The target was a bacterial endonuclease: MTGTVYLLHFDQPYRHARHYTGWTTNLGARLNEHATGHGARLLTVITEAGIGWRLARTWPGTRTRERRLKTQGGASRRCPLCGITPRHGVYQ

The starting antibody Fv, numbered sequentially along each chain, was: VH: EVQLVESGGGLVQPGGSLRLSCAASGFTLSKYSIHWVRQAPGKGLEWVGALYASGTTTYNSNLKSRFTISRDTSKNTVYLQMNSLRAEDTAVYYCARSLLGWGNGILSYWGQGTLVTVSS VL: DIQMTQSPSSLSASVGDRVTITCRASESIYVLLSWYQQKPGKAPKLLIYNANILHSGVPSRFSGSGSGTDFTLTISSLQPEDFATYYCKQGYGLTFTFGQGTKVEIK

Folding the sequences together gives this model.
């Protein structure tokens, strides 16, 4: 089933995690689920820790593409918010 | 019922300062972002800045040197401190609450606004 | 900053007409666009968020579409109460920005 692979960027690292990769057939609704605590547990945990997140990037694809991107690692290299020198304002 | 009430607007001279208040009821500030949006007479909407549940603030690039957003969670109130005011800051100032918690800036609840006039 | 350009700036239409308003972002905002309605003397009201999700209580004649840089608000059958100015707002960037607005006049 073709849908959307998406990358979320955390405003600060939580332990070793700075990103979340997911897959969905409805990106808007899935982002709402994450934001309301009805999505991934990691996003609930970082939100409770006071760490914000935002959508960094999407790709078209299936769950197979999502799994390949997770297995490859290197989310920072694919993230337009990480691939630059950290700059001010957003991460205060 | 979610309500937002702005206050503190009025007439102020150029170079002066003014602090606006946004009193919130029906929800806690610790779970939602609060945004300030302004509208000059006859003009469109301009986002001023936000205070997120974490306490983090973000600002319109052109205003960040003069405007500061803060909160008092015990009073369930958000403030906009405006310094070095100019004639172009004349506007109705709205506070608005996000629909969802952290991060998405979807502005579902709005106050009625408070007018700030900067004139000599 | 991400610039949001609306078109048209204003339009006149009759009750029952289909009205289309477009919003273009200077760079991809994915689906992170919301639409607002503002009547004279009133605060704005949220209509649509995440490009195509209708906010609670908004009539079904309103719909949104688009992703990336190009977005559309459609009113399928214009009603007298739809006389207002409409704004888009991006929610992706480091700072948020509104479009300049589209004034809808009803004859």
């Amino acid at each position: 089933m073709t849908g959307t692979v998406y990358l979320l960027h955390f405003d600060q690292p939580y332990r070793h995690a700075r990103h979340y990769t997911g897959w969905t057939t409805n990106l808007g609704a899935r982002l709402n689920e994450h934001a309301t605590g009805h999505g991934a547990r990691l996003l609930t945990v970082i939100t409770e820790a006071g760490i914000g997140w935002r959508l960094a990037r999407t790709w078209p694809g299936t769950r197979t593409r999502e799994r390949r991107l997770k297995t490859q690692g290197g989310a920072s290299r694919r993230c337009p918010l990480c691939g630059i020198t950290p700059r001010h304002g957003v991460y205060q | 019922e979610v309500q937002l009430v702005e206050s503190g607007g009025g007439l102020v001279q150029p170079g002066g300062s003014l602090r606006l208040s946004c009193a919130a009821s029906g929800f806690t500030l610790s779970k939602y972002s609060i945004h300030w949006v302004r509208q000059a007479p006859g003009k469109g909407l301009e986002w001023v800045g936000a205070l997120y549940a974490s306490g983090t603030t973000t600002y319109n690039s052109n205003l960040k040197s003069r405007f500061t957003i803060s909160r008092d969670t015990s009073k369930n109130t958000v403030y906009l401190q405006m310094n070095s005011l100019r004639a172009e800051d004349t506007a109705v100032y709205y506070c608005a609450r996000s629909l969802l918690g952290w991060g998405n800036g979807i502005l579902s609840y709005w106050g009625q606004g408070t007018l700030v006039t900067v004139s000599s | 900053d991400i610039q949001m350009t609306q078109s048209p700036s204003s339009l006149s239409a009759s009750v029952g007409d289909r009205v289309t308003i477009t919003c273009r972002a200077s760079e991809s905002i994915y689906v992170l666009l919301s639409w607002y309605q503002q009547k004279p003397g009133k605060a704005p009201k949220l209509l649509i968020y995440n490009a195509n999700i209708l906010h609670s209580g908004v009539p079904s004649r309103f719909s949104g579409s688009g992703s990336g840089t190009d977005f559309t608000l459609t009113i399928s059958s214009l009603q007298p109460e739809d006389f207002a100015t409409y704004y888009c707002k991006q929610g992706y960037g480091l700072t948020f920005t509104f479009g300049q607005g589209t004034k809808v006049e009803i004859k």

All structures and reported effects came from computational prediction rather than measurement.

Carrying light-chain p.Tyr49Phe, the first candidate was predicted to attach less firmly than the starting design. Framework Tyr49 had only grazed target Asn32, yet without its hydroxyl no reliable pose emerged. So faint a contact did not explain the loss.

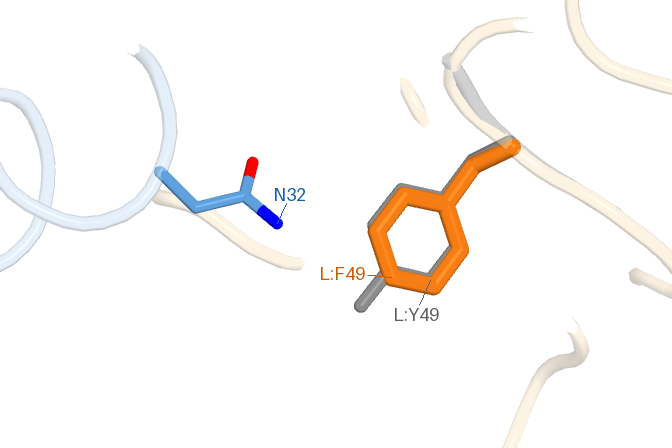
Light-chain p.Tyr49Phe near target Asn32, overlaid on the earlier pose, with the old side chain gray, the new one orange and the target blue. The close-ups each come from a single predicted structure, whose polar contacts are dashed; a bond that most other predictions lack is treated as absent in the text.

Heavy-chain p.Gly101Pro amounted to a large downgrade in predicted binding. Gly101, in CDR-H3, had made no consistent target contact, and the candidate could not be placed with confidence. Proline may have excluded a backbone shape that glycine allowed.

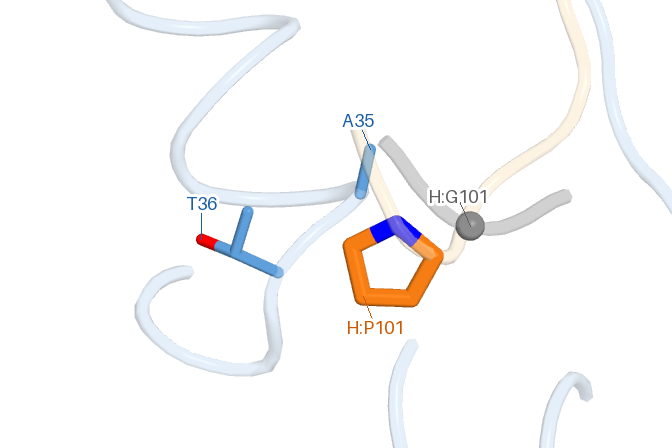
Heavy-chain p.Gly101Pro near target Ala35 and Thr36, overlaid on the earlier pose.

With heavy-chain p.Gly105Phe and light-chain p.Ile53Lys, modelled binding worsened sharply. Gly105 (CDR-H3) had lacked a stable contact, while Ile53 (CDR-L2) had rested on target Gly28. No dependable pose remained, and the added bulk could not be separated from the added charge.

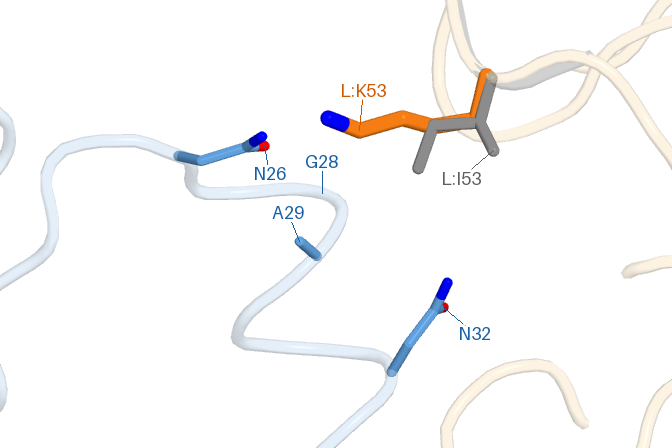
Light-chain p.Ile53Lys near target Gly28, Ala29 and Asn32, overlaid on the earlier pose.

Light-chain p.Tyr49Ile with p.Gly93Phe, against the current lead, was computed to be much weaker. Tyr49 had brushed target Asn32, and Gly93 (CDR-L3) target Arg54. The candidate's placement was uncertain, possibly because a phenyl ring did not fit where glycine had been.

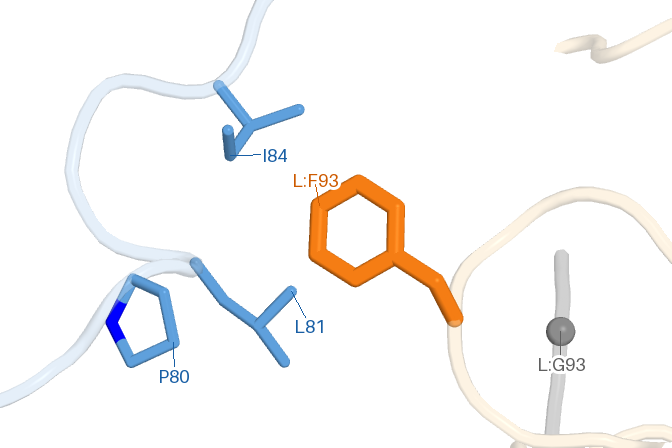
Light-chain p.Gly93Phe near target Pro80, Leu81 and Ile84.

After heavy-chain p.Ser54Gly and p.Thr57Val, both in CDR-H2, predicted binding remained comparable. Ser54 had skimmed target Gly50, whereas Gly54 formed a backbone-to-backbone hydrogen bond with target Asp11. Valine, lacking a hydroxyl, lost the bond from Thr57 to target Gln92. Gain and loss may have cancelled, and the starting design remained the current lead.

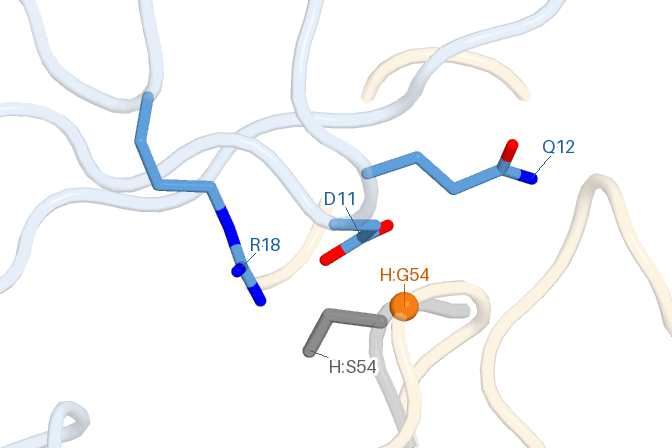
Heavy-chain p.Ser54Gly near target Asp11 and Gln12, with the old binder overlaid on the new pose.

Once heavy-chain p.Lys31Arg and p.Leu100His were introduced, the current lead was outperformed in the prediction. In CDR-H1, Arg31 lay against target Glu48, an acidic partner suited to its positive charge, whereas lysine had held no lasting contact. In CDR-H3, His100 retained leucine's packing on target Ala35 but not on Thr36. Both edits were carried forward, their contributions unresolved.

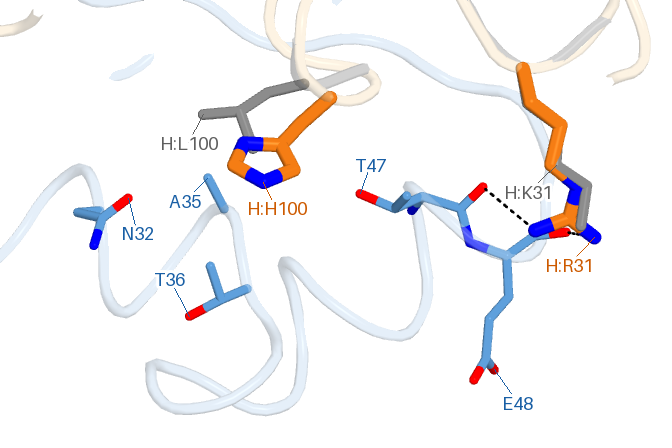
Heavy-chain p.Lys31Arg and p.Leu100His near target Ala35, Thr36 and Glu48, with the old binder overlaid on the new pose.

Carrying heavy-chain p.Arg31Lys and light-chain p.Thr95Pro, the next candidate was expected to attach far less firmly. The arginine that had met target Glu48 was gone, and no reliable pose was found. Thr95 (CDR-L3) had made no regular contact, but since the starting design had tolerated Lys31, distortion of the loop by proline was a plausible cause.

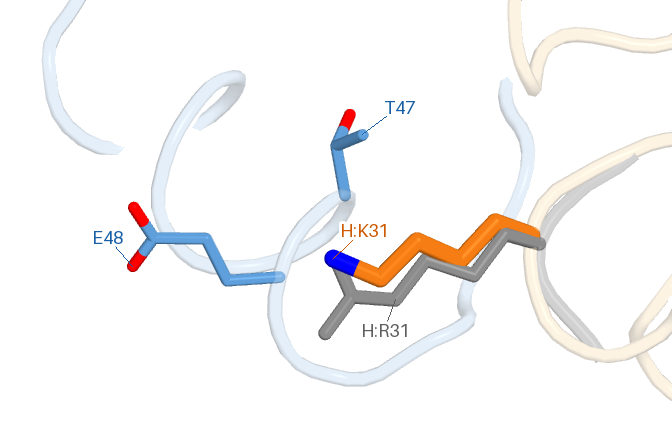
Heavy-chain p.Arg31Lys near target Thr47 and Glu48, overlaid on the earlier pose.

Heavy-chain p.Trp102Gly was an upgrade to predicted binding. The CDR-H3 tryptophan had pressed against target Leu31, Ala35 and Trp53, while glycine merely grazed Trp53. The binder repositioned, and heavy-chain Gly55 and Thr57 gained backbone hydrogen bonds to target Gly89 and Arg87, respectively. Heavy-chain Asn104 lost its bond to the target Leu55 backbone, and light-chain Leu94 left target Leu81. Despite its hydrophobic contacts, the large ring may have obstructed a better fit. The edit was kept.

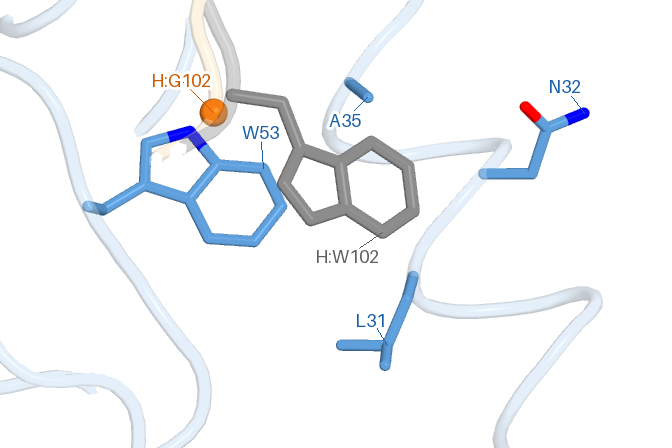
Heavy-chain p.Trp102Gly near target Leu31, Ala35 and Trp53.

With heavy-chain p.Gly55Ile and light-chain p.Val31Ala, modelled binding worsened greatly. Gly55 (CDR-H2) had bonded to the backbone of target Gly89, and Val31 (CDR-L1) had packed against target Leu27. The candidate had no trustworthy pose. Crowding of the close backbone approach or thinning of the hydrophobic contact could have been responsible.

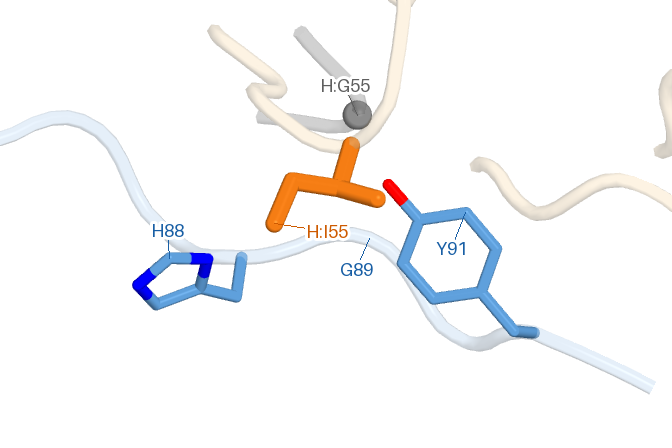
Heavy-chain p.Gly55Ile near target His88, Gly89 and Tyr91, overlaid on the earlier pose.

Heavy-chain p.Gly55Ser with light-chain p.Tyr30Arg, against the current lead, was computed to be far weaker. Ser55 lost the bond to target Gly89. In CDR-L1, Tyr30 had covered target Leu55, Arg57 and Thr58, whereas arginine bonded to the target Cys82 backbone. The binder moved, and heavy-chain Thr57 and Tyr59 lost their bonds to target Arg87. A positive charge may have been ill suited to the surface around target Arg57.

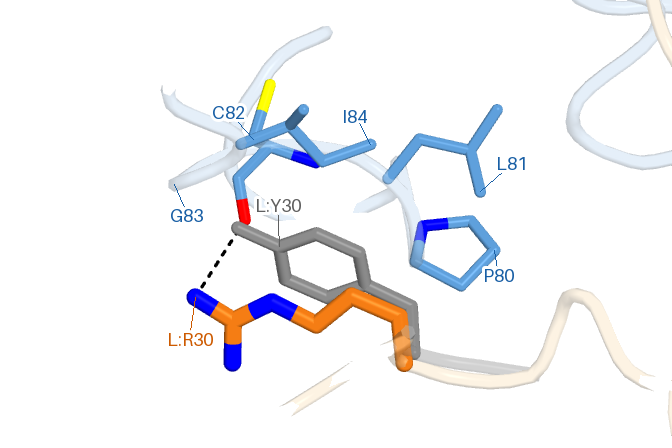
Light-chain p.Tyr30Arg near target Leu81 and Cys82, with the old binder overlaid on the new pose.

After heavy-chain p.Ala53Gly and p.Gly103Gln, predicted binding improved. Gly53 (CDR-H2) just reached target Gly50, where alanine had made no stable contact. Gln103 (CDR-H3) preserved glycine's backbone pairing with target Trp53, hydrogen-bonded to target Asp11 and Arg54, and packed along these residues and Gly52. Its amide, both donor and acceptor, suited this mixed-charge patch. Heavy-chain Ser54 also gained a bond to target Asp11, although the bonds to target Arg87 and Gly89 disappeared. Glutamine was the likelier contributor but was not tested alone, and both edits were retained.

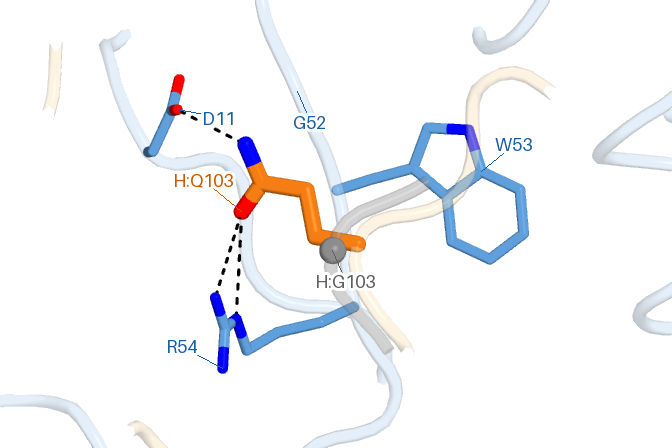
Heavy-chain p.Gly103Gln near target Asp11, Gly52, Trp53 and Arg54.

Once heavy-chain p.Gln103Asn and p.Asn104Trp were introduced, the current lead remained the better predicted binder. The shorter Asn103 still touched target Gly52 and Trp53 but lost glutamine's hydrogen bonds. Asn104 had brushed target Arg54 and Leu55, whereas Trp104 occupied the Leu31, Ala35 and Trp53 patch vacated by heavy-chain Trp102. Heavy-chain His100 also lost a bond to target Asn32. Refilling that patch apparently did not compensate.

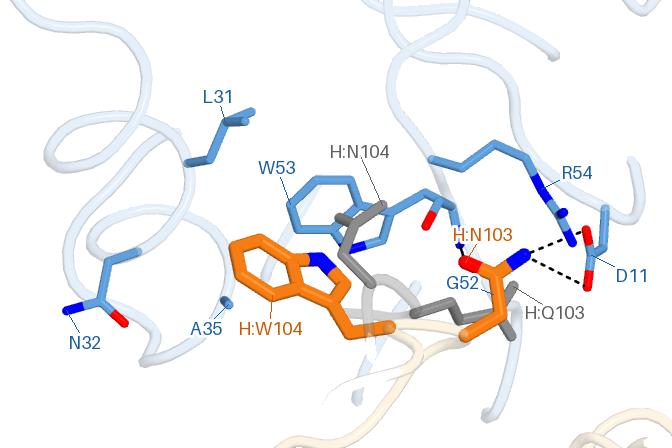
Heavy-chain p.Gln103Asn and p.Asn104Trp near target Asp11, Leu31, Ala35, Trp53 and Arg54.

Carrying heavy-chain p.His100Ser and light-chain p.Tyr49Phe, the next candidate was predicted to attach more firmly. Both former residues had hydrogen-bonded to target Asn32, and neither replacement did. Ser100 kept contact with target Ala35 but not Thr36, Phe49 still lay against target Asn32, and heavy-chain Thr56 gained a bond to target Asp11. The smaller side chains may have let the binder settle differently. Both were kept, although the earlier result for p.Tyr49Phe alone suggested that its effect depended on context.

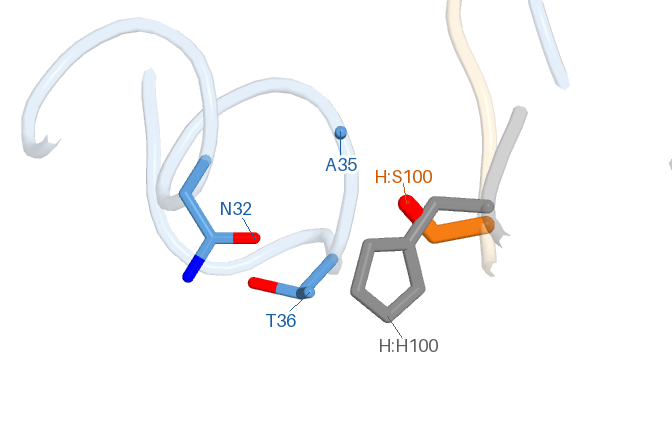
Heavy-chain p.His100Ser near target Asn32, Ala35 and Thr36.

Heavy-chain p.Thr58Tyr was a downgrade to predicted binding. In CDR-H2, threonine had rested on target Gln92, whereas tyrosine met target Pro86 and the binder shifted. New contacts formed with target Gln12 and Arg87, but heavy-chain Thr56 and Gln103 lost their bonds to target Asp11, and heavy-chain Gly101 its backbone bond to target Ala35. The larger ring probably displaced this polar network.

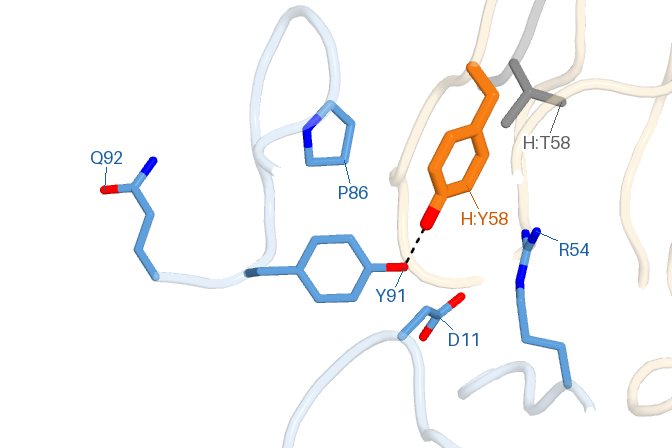
Heavy-chain p.Thr58Tyr near target Asp11, Pro86 and Gln92.

With light-chain p.Leu32Ser and p.Leu94Gly, modelled binding worsened markedly. Leu32 (CDR-L1) had packed against target Leu55, and Leu94 (CDR-L3) against target Arg54 and Gln92. Their replacements only skimmed Leu55 and Arg54, respectively. In the altered pose, heavy-chain Ser54 and Thr56 released target Asp11, although heavy-chain Asn104 bonded to it. The leucines' nonpolar bulk may have held the binder in register.

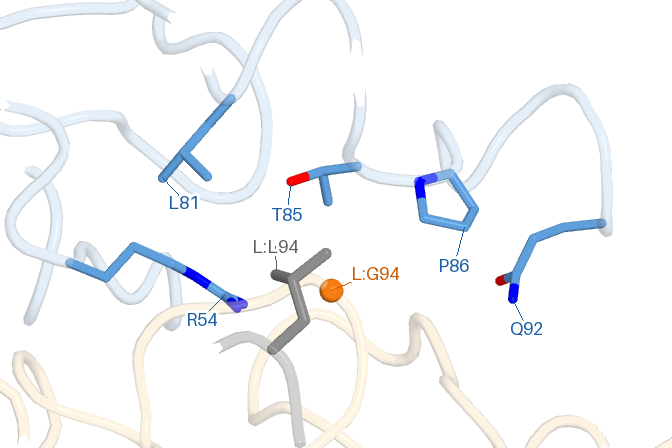
Light-chain p.Leu94Gly near target Arg54, Leu81 and Gln92.

Heavy-chain p.Gly101Ala with light-chain p.Leu94Ile, against the current lead, was computed to be much weaker. Ala101 lost the backbone bond to target Ala35 and only grazed target Thr47, while Ile94 left target Gln92 and scarcely reached Arg54. The binder moved, again separating heavy-chain Ser54 and Thr56 from target Asp11. Together with the proline result, this suggested a need for glycine at position 101, though isoleucine's different branching could also have mattered.

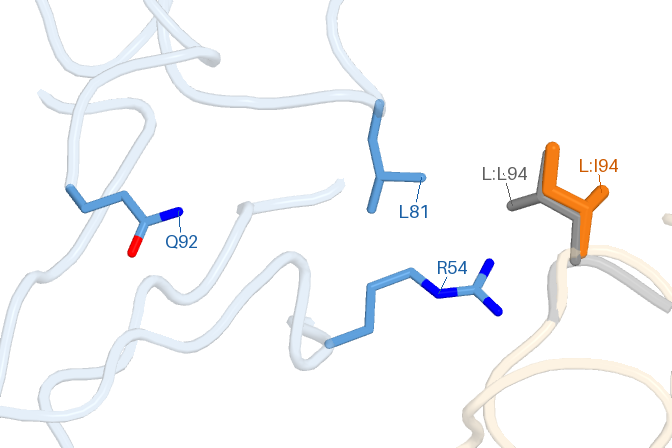
Light-chain p.Leu94Ile near target Arg54, Leu81 and Gln92.

After heavy-chain p.Ser54Arg and light-chain p.Leu32Arg, predicted binding deteriorated severely. Serine had bonded to target Asp11 and leucine had packed against target Leu55, but the candidate yielded no credible pose. Arginine may have been too long at the first site, despite the nearby acid, or too polar at the second.

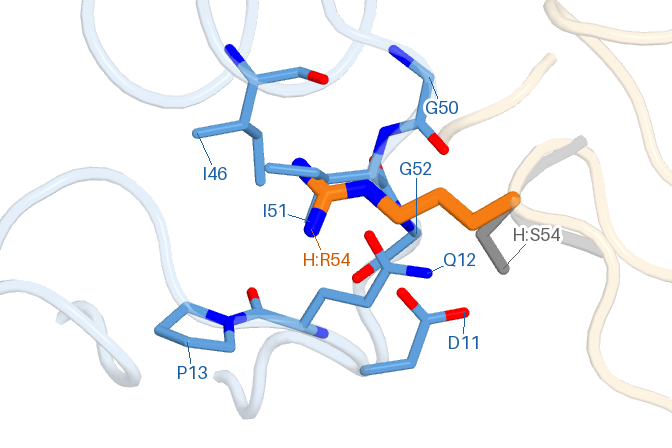
Heavy-chain p.Ser54Arg near target Asp11, Gln12 and Gly50, overlaid on the earlier pose.

Once light-chain p.Tyr30Glu and p.Ile53Tyr were introduced, the current lead remained by far the better predicted binder. Glu30 still touched target Leu55 and Thr58 and added a hydrogen bond to Thr58, but lost tyrosine's contact with Arg57. Ile53 had brushed target Gly28, Ala29 and Asn32, and Tyr53 brushed only Asn32. Heavy-chain bonds from Thr56 to target Asp11, Gly101 to Ala35 and Gln103 to Arg54 also vanished. As with arginine, a charged residue may have been a poor substitute for the ring at position 30.

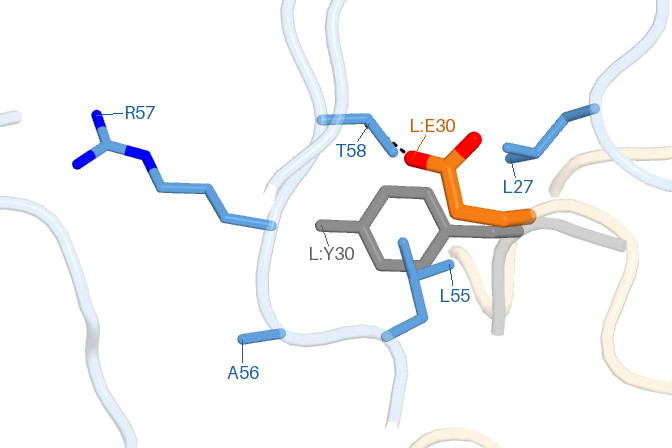
Light-chain p.Tyr30Glu near target Leu55, Arg57 and Thr58.

The best design overall combined heavy-chain p.Lys31Arg, p.Ala53Gly, p.Leu100Ser, p.Trp102Gly and p.Gly103Gln with light-chain p.Tyr49Phe. Its interface was modelled with confidence, and it was predicted to bind far better than the starting design.

Its sequence was: VH: EVQLVESGGGLVQPGGSLRLSCAASGFTLSRYSIHWVRQAPGKGLEWVGALYGSGTTTYNSNLKSRFTISRDTSKNTVYLQMNSLRAEDTAVYYCARSLSGGQNGILSYWGQGTLVTVSS VL: DIQMTQSPSSLSASVGDRVTITCRASESIYVLLSWYQQKPGKAPKLLIFNANILHSGVPSRFSGSGSGTDFTLTISSLQPEDFATYYCKQGYGLTFTFGQGTKVEIK

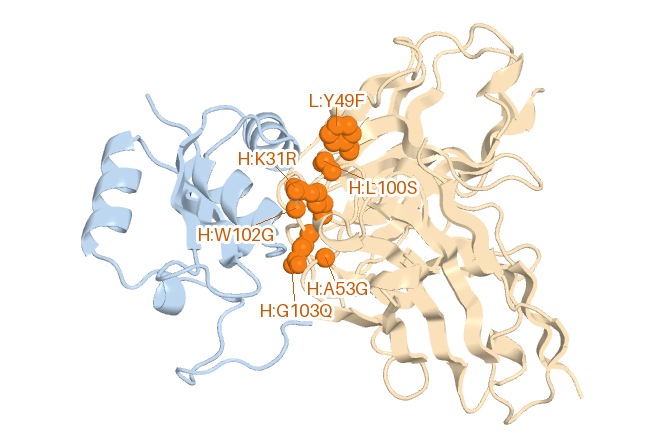
The final complex, with the target pale blue, the binder pale orange and side chains differing from the start shown as orange spheres.

The predictions favored a compact polar network around target Asp11 and Arg54. Heavy-chain Ser54 and Thr56 offered small hydroxyl side chains to Asp11, Tyr52 bonded to Arg54, and Gln103 supplied an amide long enough to reach both while pairing with the target Trp53 backbone. Facing the target helix around Ala35, they favored small heavy-chain residues: Ser100, Gly101 and Gly102.

On the light chain, they favored aromatic or aliphatic packing, with Tyr30 on target Leu55, Arg57 and Thr58, Val31 on Leu27, Leu32 on Leu55, Phe49 on Asn32, and Leu94 on Arg54 and Gln92. Light-chain Asn50 and Tyr92 added hydrogen bonds to the backbone of target Gly28 and Ala56, respectively.

Single edits argued against tryptophan at heavy-chain 102, proline at 101 and tyrosine at 58. Paired edits, with less certain attribution, argued against shortening heavy-chain Gln103, enlarging heavy-chain Gly55 or light-chain Gly93, shrinking the light-chain leucines at 32 and 94, or placing charge at light-chain 30 or 32.